# Side-chain changes in a nanobody against LYR motif-containing protein 2

The target is LYR motif-containing protein 2 from Endopterygota: MSGKLPRSAMSLKQFMVHQEVLKLYRNIMRTIRQVPDEMDRRYLRDWARNDFRSNRDIKDEFAIKSLIIHGENSLAELRRNLNRTKGS

The starting nanobody, numbered sequentially along its chain, is: EVQLVESGGGVVQPGGSLRLSCAASGFLFGGSGMSWVRQAPGKGPEWVSRITAFYGKKYYADSVKGRFTISRDNSKNTLYLQMNSLRPEDTALYYCARWDPSRNSFDSSSQGTLVTVSS

Predicted complex (target, then binder):
């Protein structure tokens, strides 16, 4: 169990906020599938994975909520850009 | 194509402040990781700060921690660097660059704006 946490397991509050991060990550990846250019999709997927991986150990609730706000803003802007390309 | 155009450089006294801007176009800015890099006269490039693509996590070189703040406005496709408590050793050409995490390298950069800190 390479990802198993030791005796410092997350609190219920931390667990619930972490689930929101996972939901956001899945939504980002789903939206990236709609990007038409494969090189852009590759770049965006690599960054989404990098951001998720590098922040999965954060336990501070305020820091996690700040990441969620930034991620949601980034996702909204990505969706607006995709809608502009569909605007026919 | 990818274009990065920076502004906000100039001459300032020690202890002063400057704000650099980097306007981006030709790519999906909101999903791009961005950095500030500087090059002092006669020296190689030095990484200054980074902001990650989606979560906006911020990182700083030890030499600027507590004095510089990176930020971005995805609705304006603009990256910022707020530089406070400037020192003569902060004198450099400052440029913004887009990071590719899978290639561990920059794939685009601006031309640079000069910041001179002297009395």
């Amino acid at each position: 169990m390479s990802g198993k946490l030791p005796r410092s397991a997350m609190s219920l509050k931390q667990f619930m906020v972490h689930q929101e991060v996972l939901k956001l990550y899945r939504n980002i990846m789903r939206t990236i599938r709609q990007v038409p250019d494969e090189m852009d999709r590759r770049y965006l997927r690599d960054w989404a994975r990098n951001d998720f991986r590098s922040n999965r150990d954060i336990k501070d609730e305020f820091a996690i909520k700040s990441l969620i706000i930034h991620g949601e803003n980034s996702l909204a802007e990505l969706r607006r850009n995709l809608n502009r390309t569909k605007g026919s | 194509e990818v274009q990065l155009v920076e502004s906000g450089g100039g001459v300032v006294q020690p202890g002063g402040s400057l704000r650099l801007s980097c306007a981006a176009s030709g790519f999906l800015f909101g999903g791009s990781g961005m950095s500030w890099v500087r090059q002092a006269p006669g020296k190689g490039p030095e990484w200054v700060s980074r902001i990650t693509a989606f979560y906006g996590k911020k990182y700083y070189a030890d030499s600027v921690k507590g004095r510089f703040t990176i930020s971005r406005d995805n609705s304006k496709n603009t990256l910022y660097l707020q530089m406070n408590s400037l020192r003569p050793e902060d004198t450099a050409l400052y440029y913004c660059a887009r990071w590719d995490p899978s290639r561990n390298s920059f794939d685009s950069s601006s031309q640079g704006t000069l910041v001179t800190v002297s009395s």

All structures and effects described here are computed, and none is confirmed by experiment.

## Binder positions 30 to 33

The Gly33 to Asn mutant, assessed against the target, shows a large predicted loss in affinity. In the starting design, which is the first template, the Gly33 backbone hydrogen bonds to target Tyr43. The mutant cannot be placed reliably, possibly because a side chain here obstructs that close approach.

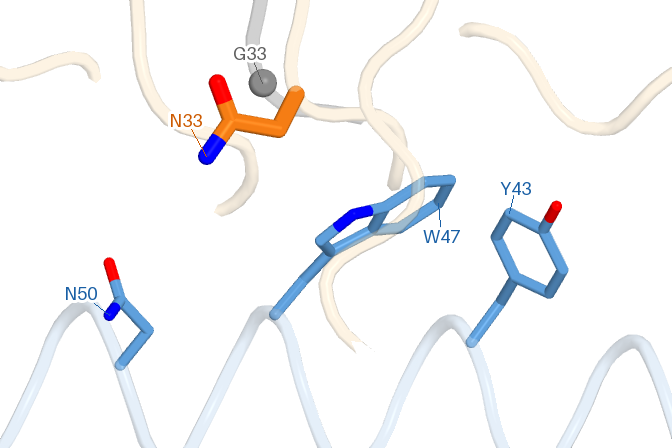
Binder Gly33 to Asn, with the old residue in gray, the new one in orange and target Tyr43, Trp47 and Asn50 in blue. Here and below, any dashes link polar atoms that lie close in one sampled model; the description keeps to bonds found in a majority of the models.

Within the binder, the Gly30 to Arg change decreases predicted affinity. Gly30 makes a backbone hydrogen bond to target Ser74, whereas the mutant has no dependable binding geometry. The long, charged arginine may be hard to accommodate against this helix.

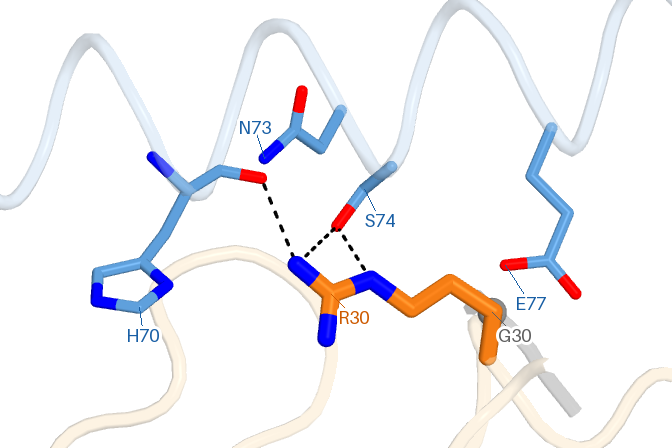
Binder Gly30 to Arg beside target His70, Asn73, Ser74 and Glu77.

Changing Gly33 to Ser greatly weakens modelled binding. Again, no reliable arrangement replaces the one held by the backbone bond to target Tyr43. Since even serine is costly, the position probably needs glycine's minimal size or its backbone freedom.

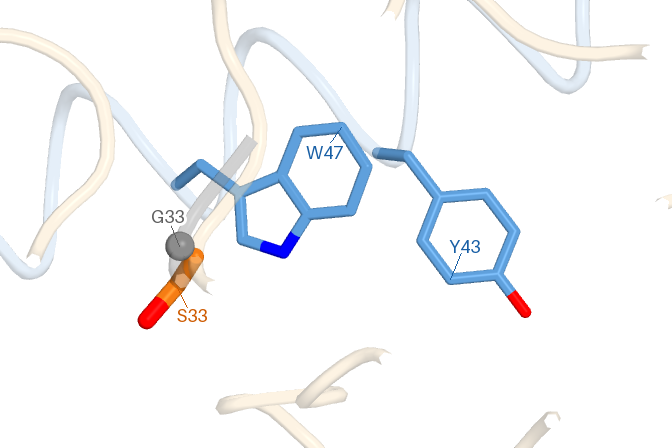
Binder Gly33 to Ser near target Tyr43 and Trp47.

Under Ser32 to Phe, computed affinity moves sharply downward. Ser32 rests against target Tyr43, and although a phenyl ring could in principle stack there, the mutant's placement is uncertain. The space may admit only a small residue.

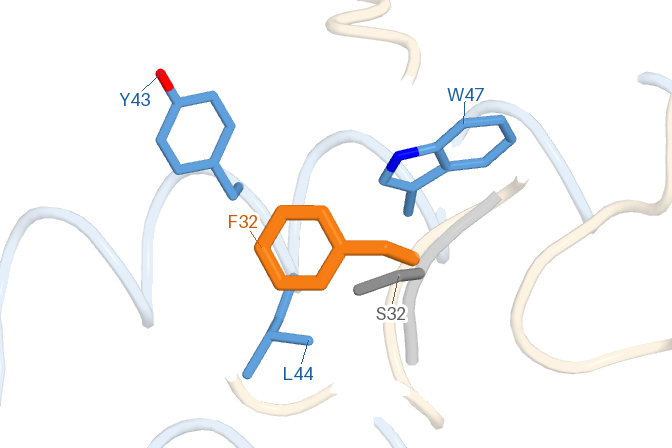
Binder Ser32 to Phe with target Tyr43, Leu44 and Trp47.

## The loops around binder positions 54 and 30

The Phe54 to Leu mutant has much lower predicted affinity than the template. Phe54 lies among target Ile28, Leu44, Trp47 and Ala48, while its backbone bonds to target Asp51, Gly71 and Ser74. Leucine gives no well-defined complex, which suggests that hydrophobic character without the ring's bulk is insufficient.

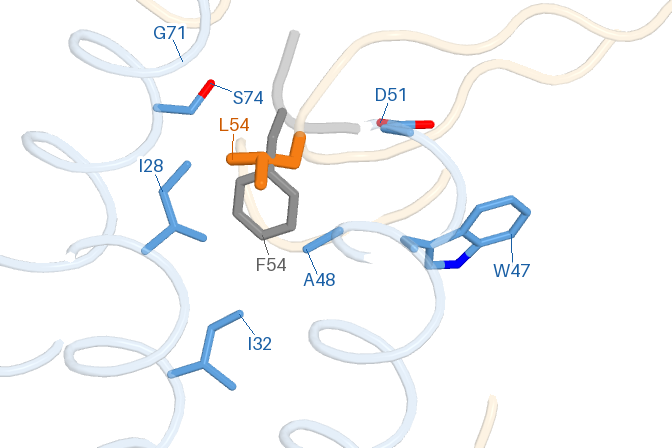
Binder Phe54 to Leu among target Ile28, Ile32, Trp47, Ala48 and Asp51.

For the Tyr55 to Arg mutant, the prediction is a large loss in affinity. Tyr55 contacts target Asp51, Phe52, Asn55 and Leu67, with a backbone hydrogen bond to Asp51. The mutant's binding mode is unresolved, and a charged group may suit this partly nonpolar patch poorly despite the nearby aspartate.

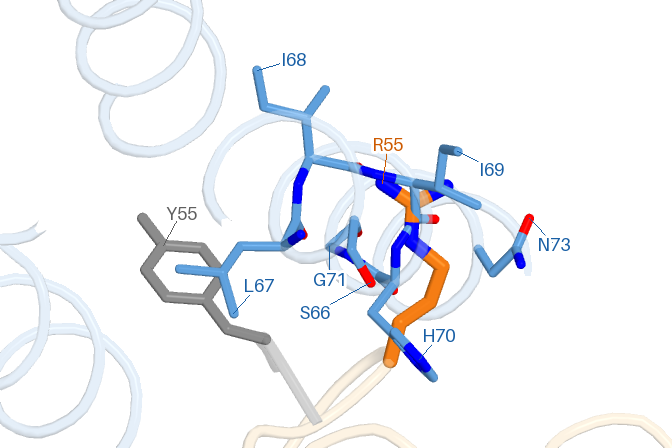
Binder Tyr55 to Arg, laid onto the template's pose, near target Leu67, His70 and Gly71.

The Gly30 to Ser change increases the binder's predicted affinity. In place of glycine's backbone bond, serine hydrogen bonds to the backbone of target Ser74 and touches target Glu77, although binder Leu28 loses contact with target Asn81. A short polar side chain appears to fit where arginine does not. This mutant becomes the template.

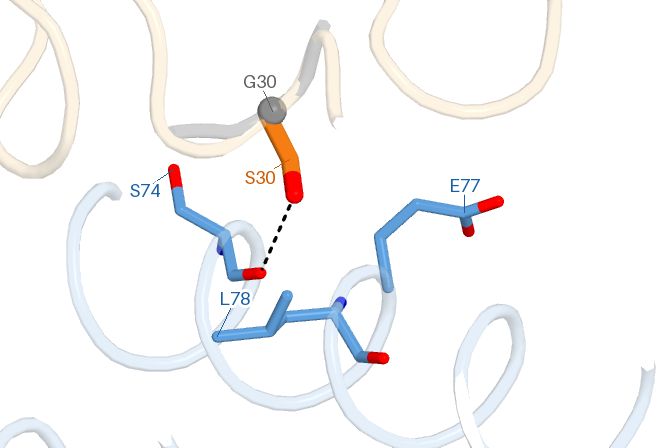
Binder Gly30 to Ser beside target Ser74, Glu77 and Leu78.

The expected effect of Ser32 to Lys is much weaker binding. Serine's contact with target Tyr43 gives way to a complex that cannot be modelled with confidence. Lysine and phenylalanine differ chemically but are both much larger than serine, so crowding is a plausible shared cause.

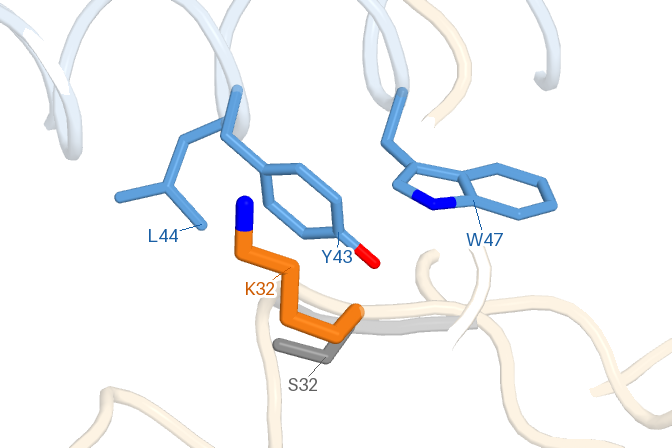
Binder Ser32 to Lys, laid onto the template's pose, with target Tyr43, Leu44 and Trp47.

Under Leu28 to Val, modelled affinity falls. In the template, Leu28 reaches target Val35, Leu44 and Leu78, but valine retains only Leu44. The shorter side chain seems to cover too little of this hydrophobic patch, and a backbone bond gained between binder Ala53 and target Asp51 does not compensate.

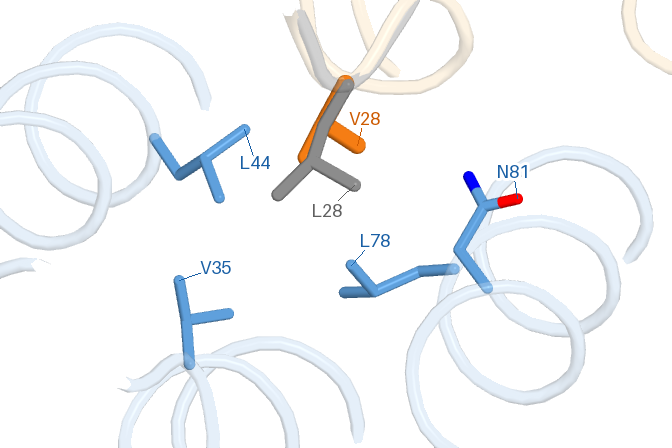
Binder Leu28 to Val near target Val35, Leu44, Leu78 and Asn81.

## Target Tyr43, Trp47 and the adjoining hydrophobic surface

With Pro101 to Gly on the binder, predicted affinity is far below that of the template. The proline ring lies against target Asp46, Trp47 and Asn50, and the mutant has no trustworthy placement. Glycine removes that ring and probably loosens the loop as well.

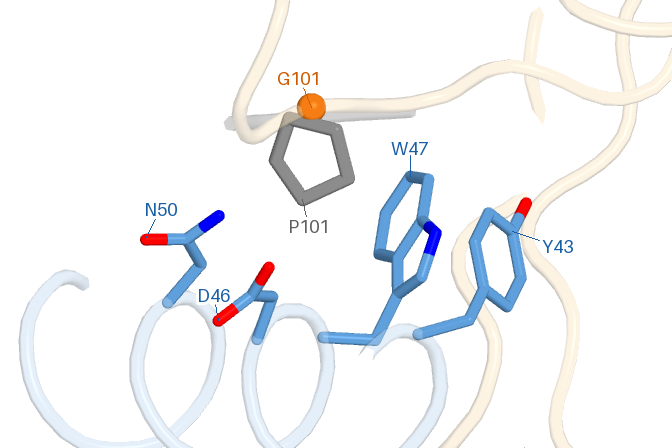
Binder Pro101 to Gly with target Tyr43, Asp46, Trp47 and Asn50.

The Phe54 to Asn mutant shows a large computed loss in affinity. The ring that meets target Ile28, Leu44, Trp47 and Ala48 is gone, and no clear binding mode remains. A small polar amide is likely a poor substitute in this nonpolar pocket.

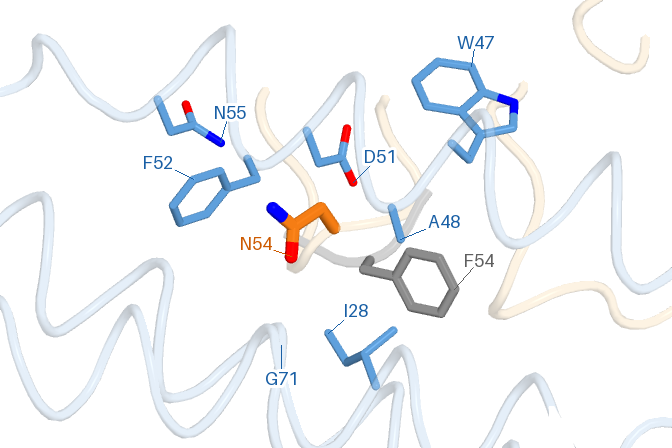
Binder Phe54 to Asn, laid onto the template's pose, among target Ile28, Trp47, Ala48 and Asp51.

Within the binder, the Leu28 to Ile change leaves predicted affinity about the same. Isoleucine keeps leucine's contacts with target Val35, Leu44 and Leu78, suggesting that valine's drawback is size more than branching. The template retains Leu28.

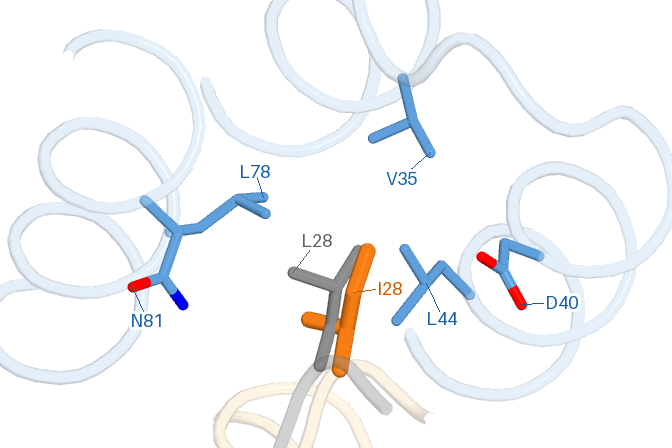
Binder Leu28 to Ile near target Val35, Leu44 and Leu78.

Changing Arg98 to Leu is predicted to weaken binding severely. Arg98 leans on target Tyr43, while the mutant's position on the target is uncertain. That contact alone does not readily explain so large an effect, and arginine may also support the binder's own loop.

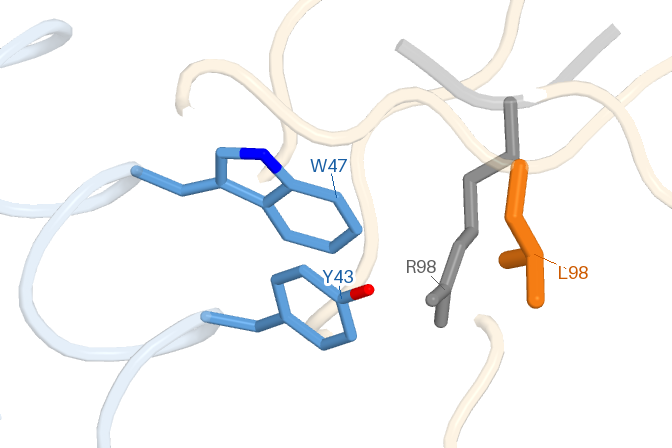
Binder Arg98 to Leu beside target Tyr43 and Trp47.

Under Phe54 to Trp, computed affinity moves upward. Tryptophan keeps the contacts with target Ile28, Leu44, Trp47 and Ala48, extends its packing to Ile32, Asp51, Ser74 and Leu78, and hydrogen bonds to the Leu44 backbone. Backbone bonds also return from this residue to target Gly71 and from binder Ala53 to target Asp51. The larger indole appears to fill the pocket more completely while satisfying its NH group. Trp54 joins Ser30 in the template.

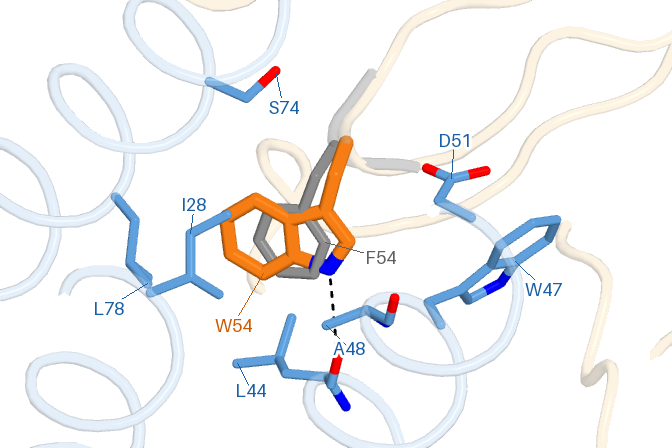
Binder Phe54 to Trp among target Ile28, Leu44, Trp47, Asp51, Ser74 and Leu78.

The Asp100 to Lys mutant has greatly decreased predicted affinity relative to the template. Asp100 forms a salt bridge with target Arg42 and touches Tyr43, though it also lies near the like-charged target Asp46. Lysine yields no reliable complex, suggesting that pairing with Arg42 matters more than relieving that repulsion.

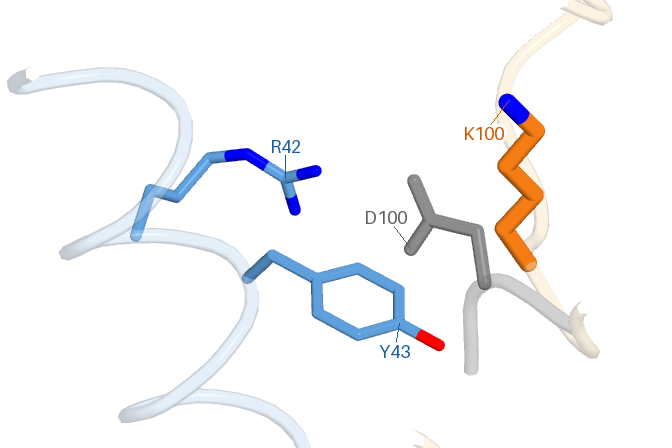
Binder Asp100 to Lys, laid onto the template's pose, with target Arg42 and Tyr43.

## Along the target helix from Leu67 to Leu78

The Tyr55 to Leu mutant, assessed against the target, shows a predicted gain in affinity. Leucine preserves the backbone bond to target Asp51 and the contacts with Asp51, Phe52 and Leu67, giving up target Asn55. Elsewhere, binder Lys57 gains a hydrogen bond to the target Asp51 backbone, and binder Asn74 gains one to target Ser74. A compact nonpolar residue may let its neighbours settle closer. Leu55 is carried into the template.

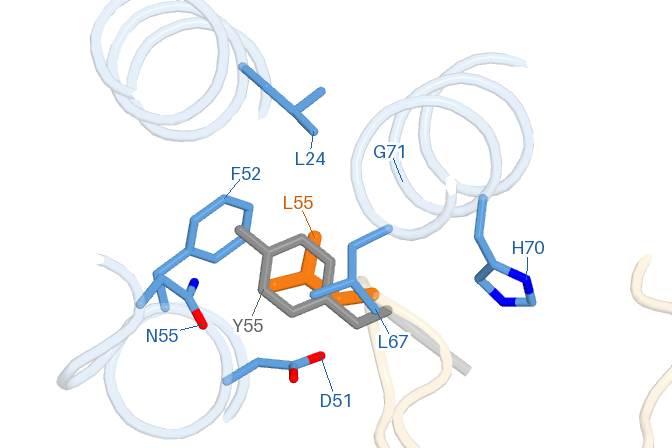
Binder Tyr55 to Leu near target Asp51, Phe52, Asn55 and Leu67.

The Gly31 to Leu change does not appreciably alter modelled affinity. Glycine only grazes target Tyr43, Leu44 and Trp47, whereas leucine sits against target Leu44, Ser74 and Leu78. However, binder Leu28 loses target Val35 and Leu78, and binder Ser30 loses its bond to target Ser74. Gains and losses appear to cancel, and Gly31 stays.

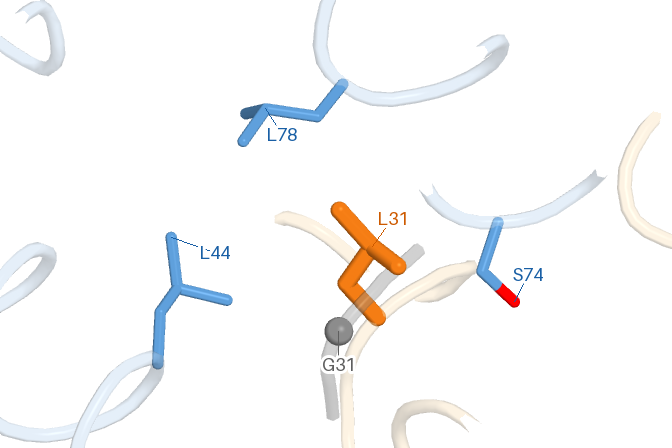
Binder Gly31 to Leu with target Leu44, Ser74 and Leu78.

The computed effect of Leu55 to Phe is weaker binding. Phenylalanine keeps leucine's contacts and adds target Gly71, but hydrogen bonds from binder Ser30 to target Ser74 and from binder Thr52 to target Asp51 disappear, as does the contact between binder Trp54 and target Leu78. As with tyrosine, a ring here may displace the surrounding interface. The template keeps Leu55.

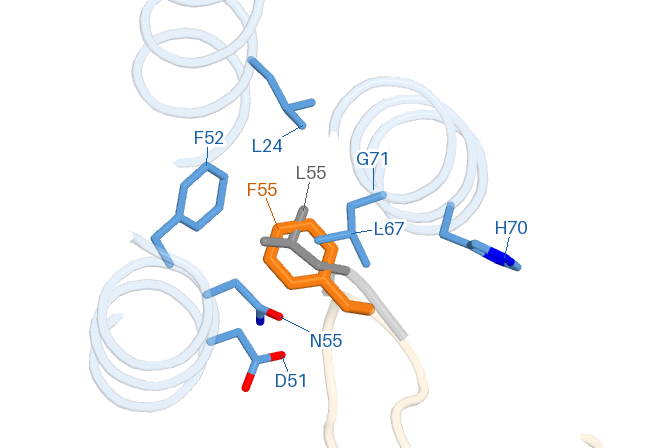
Binder Leu55 to Phe near target Asp51, Phe52, Leu67 and Gly71.

## The interface as a whole

The best design combines Gly30 to Ser, Phe54 to Trp and Tyr55 to Leu. Its interface is modelled with confidence, and its predicted binding is far better than that of the starting design.

Its sequence is: EVQLVESGGGVVQPGGSLRLSCAASGFLFSGSGMSWVRQAPGKGPEWVSRITAWLGKKYYADSVKGRFTISRDNSKNTLYLQMNSLRPEDTALYYCARWDPSRNSFDSSSQGTLVTVSS

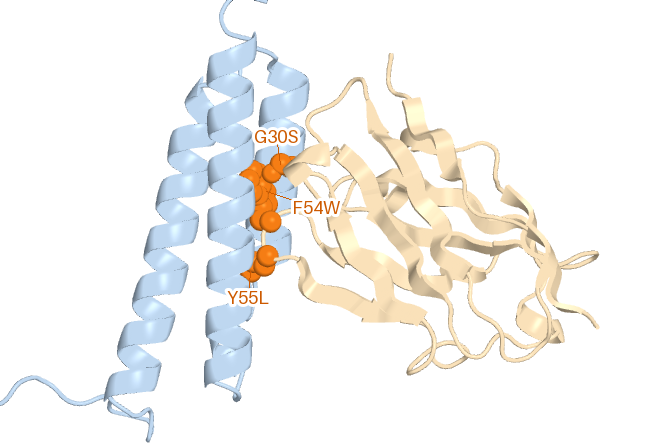
The final complex, with the target in pale blue, the binder in pale orange and the side chains that differ from the start as orange spheres.

The predictions favor a large aromatic residue at binder position 54, with tryptophan the best tested in the pocket lined by target Ile28, Leu44, Trp47 and Ala48. Beside it, position 55 does best with leucine against target Phe52 and Leu67. Position 30 prefers a small hydrogen-bonding serine near target Ser74, and position 28 needs the hydrophobic reach of leucine or isoleucine. Along the target helix bearing Arg42, Tyr43 and Trp47, the predictions favor keeping binder Ser32, Gly33, Arg98, Asp100 and Pro101.

On the binder, they disfavor adding a side chain at 33, bulk at 32, arginine at 30 or 55, an aromatic ring at 55, smaller residues at 28 or 54, leucine at 98, charge reversal at 100 and glycine at 101. Added contacts are expected to help most when the neighbouring residues keep their own.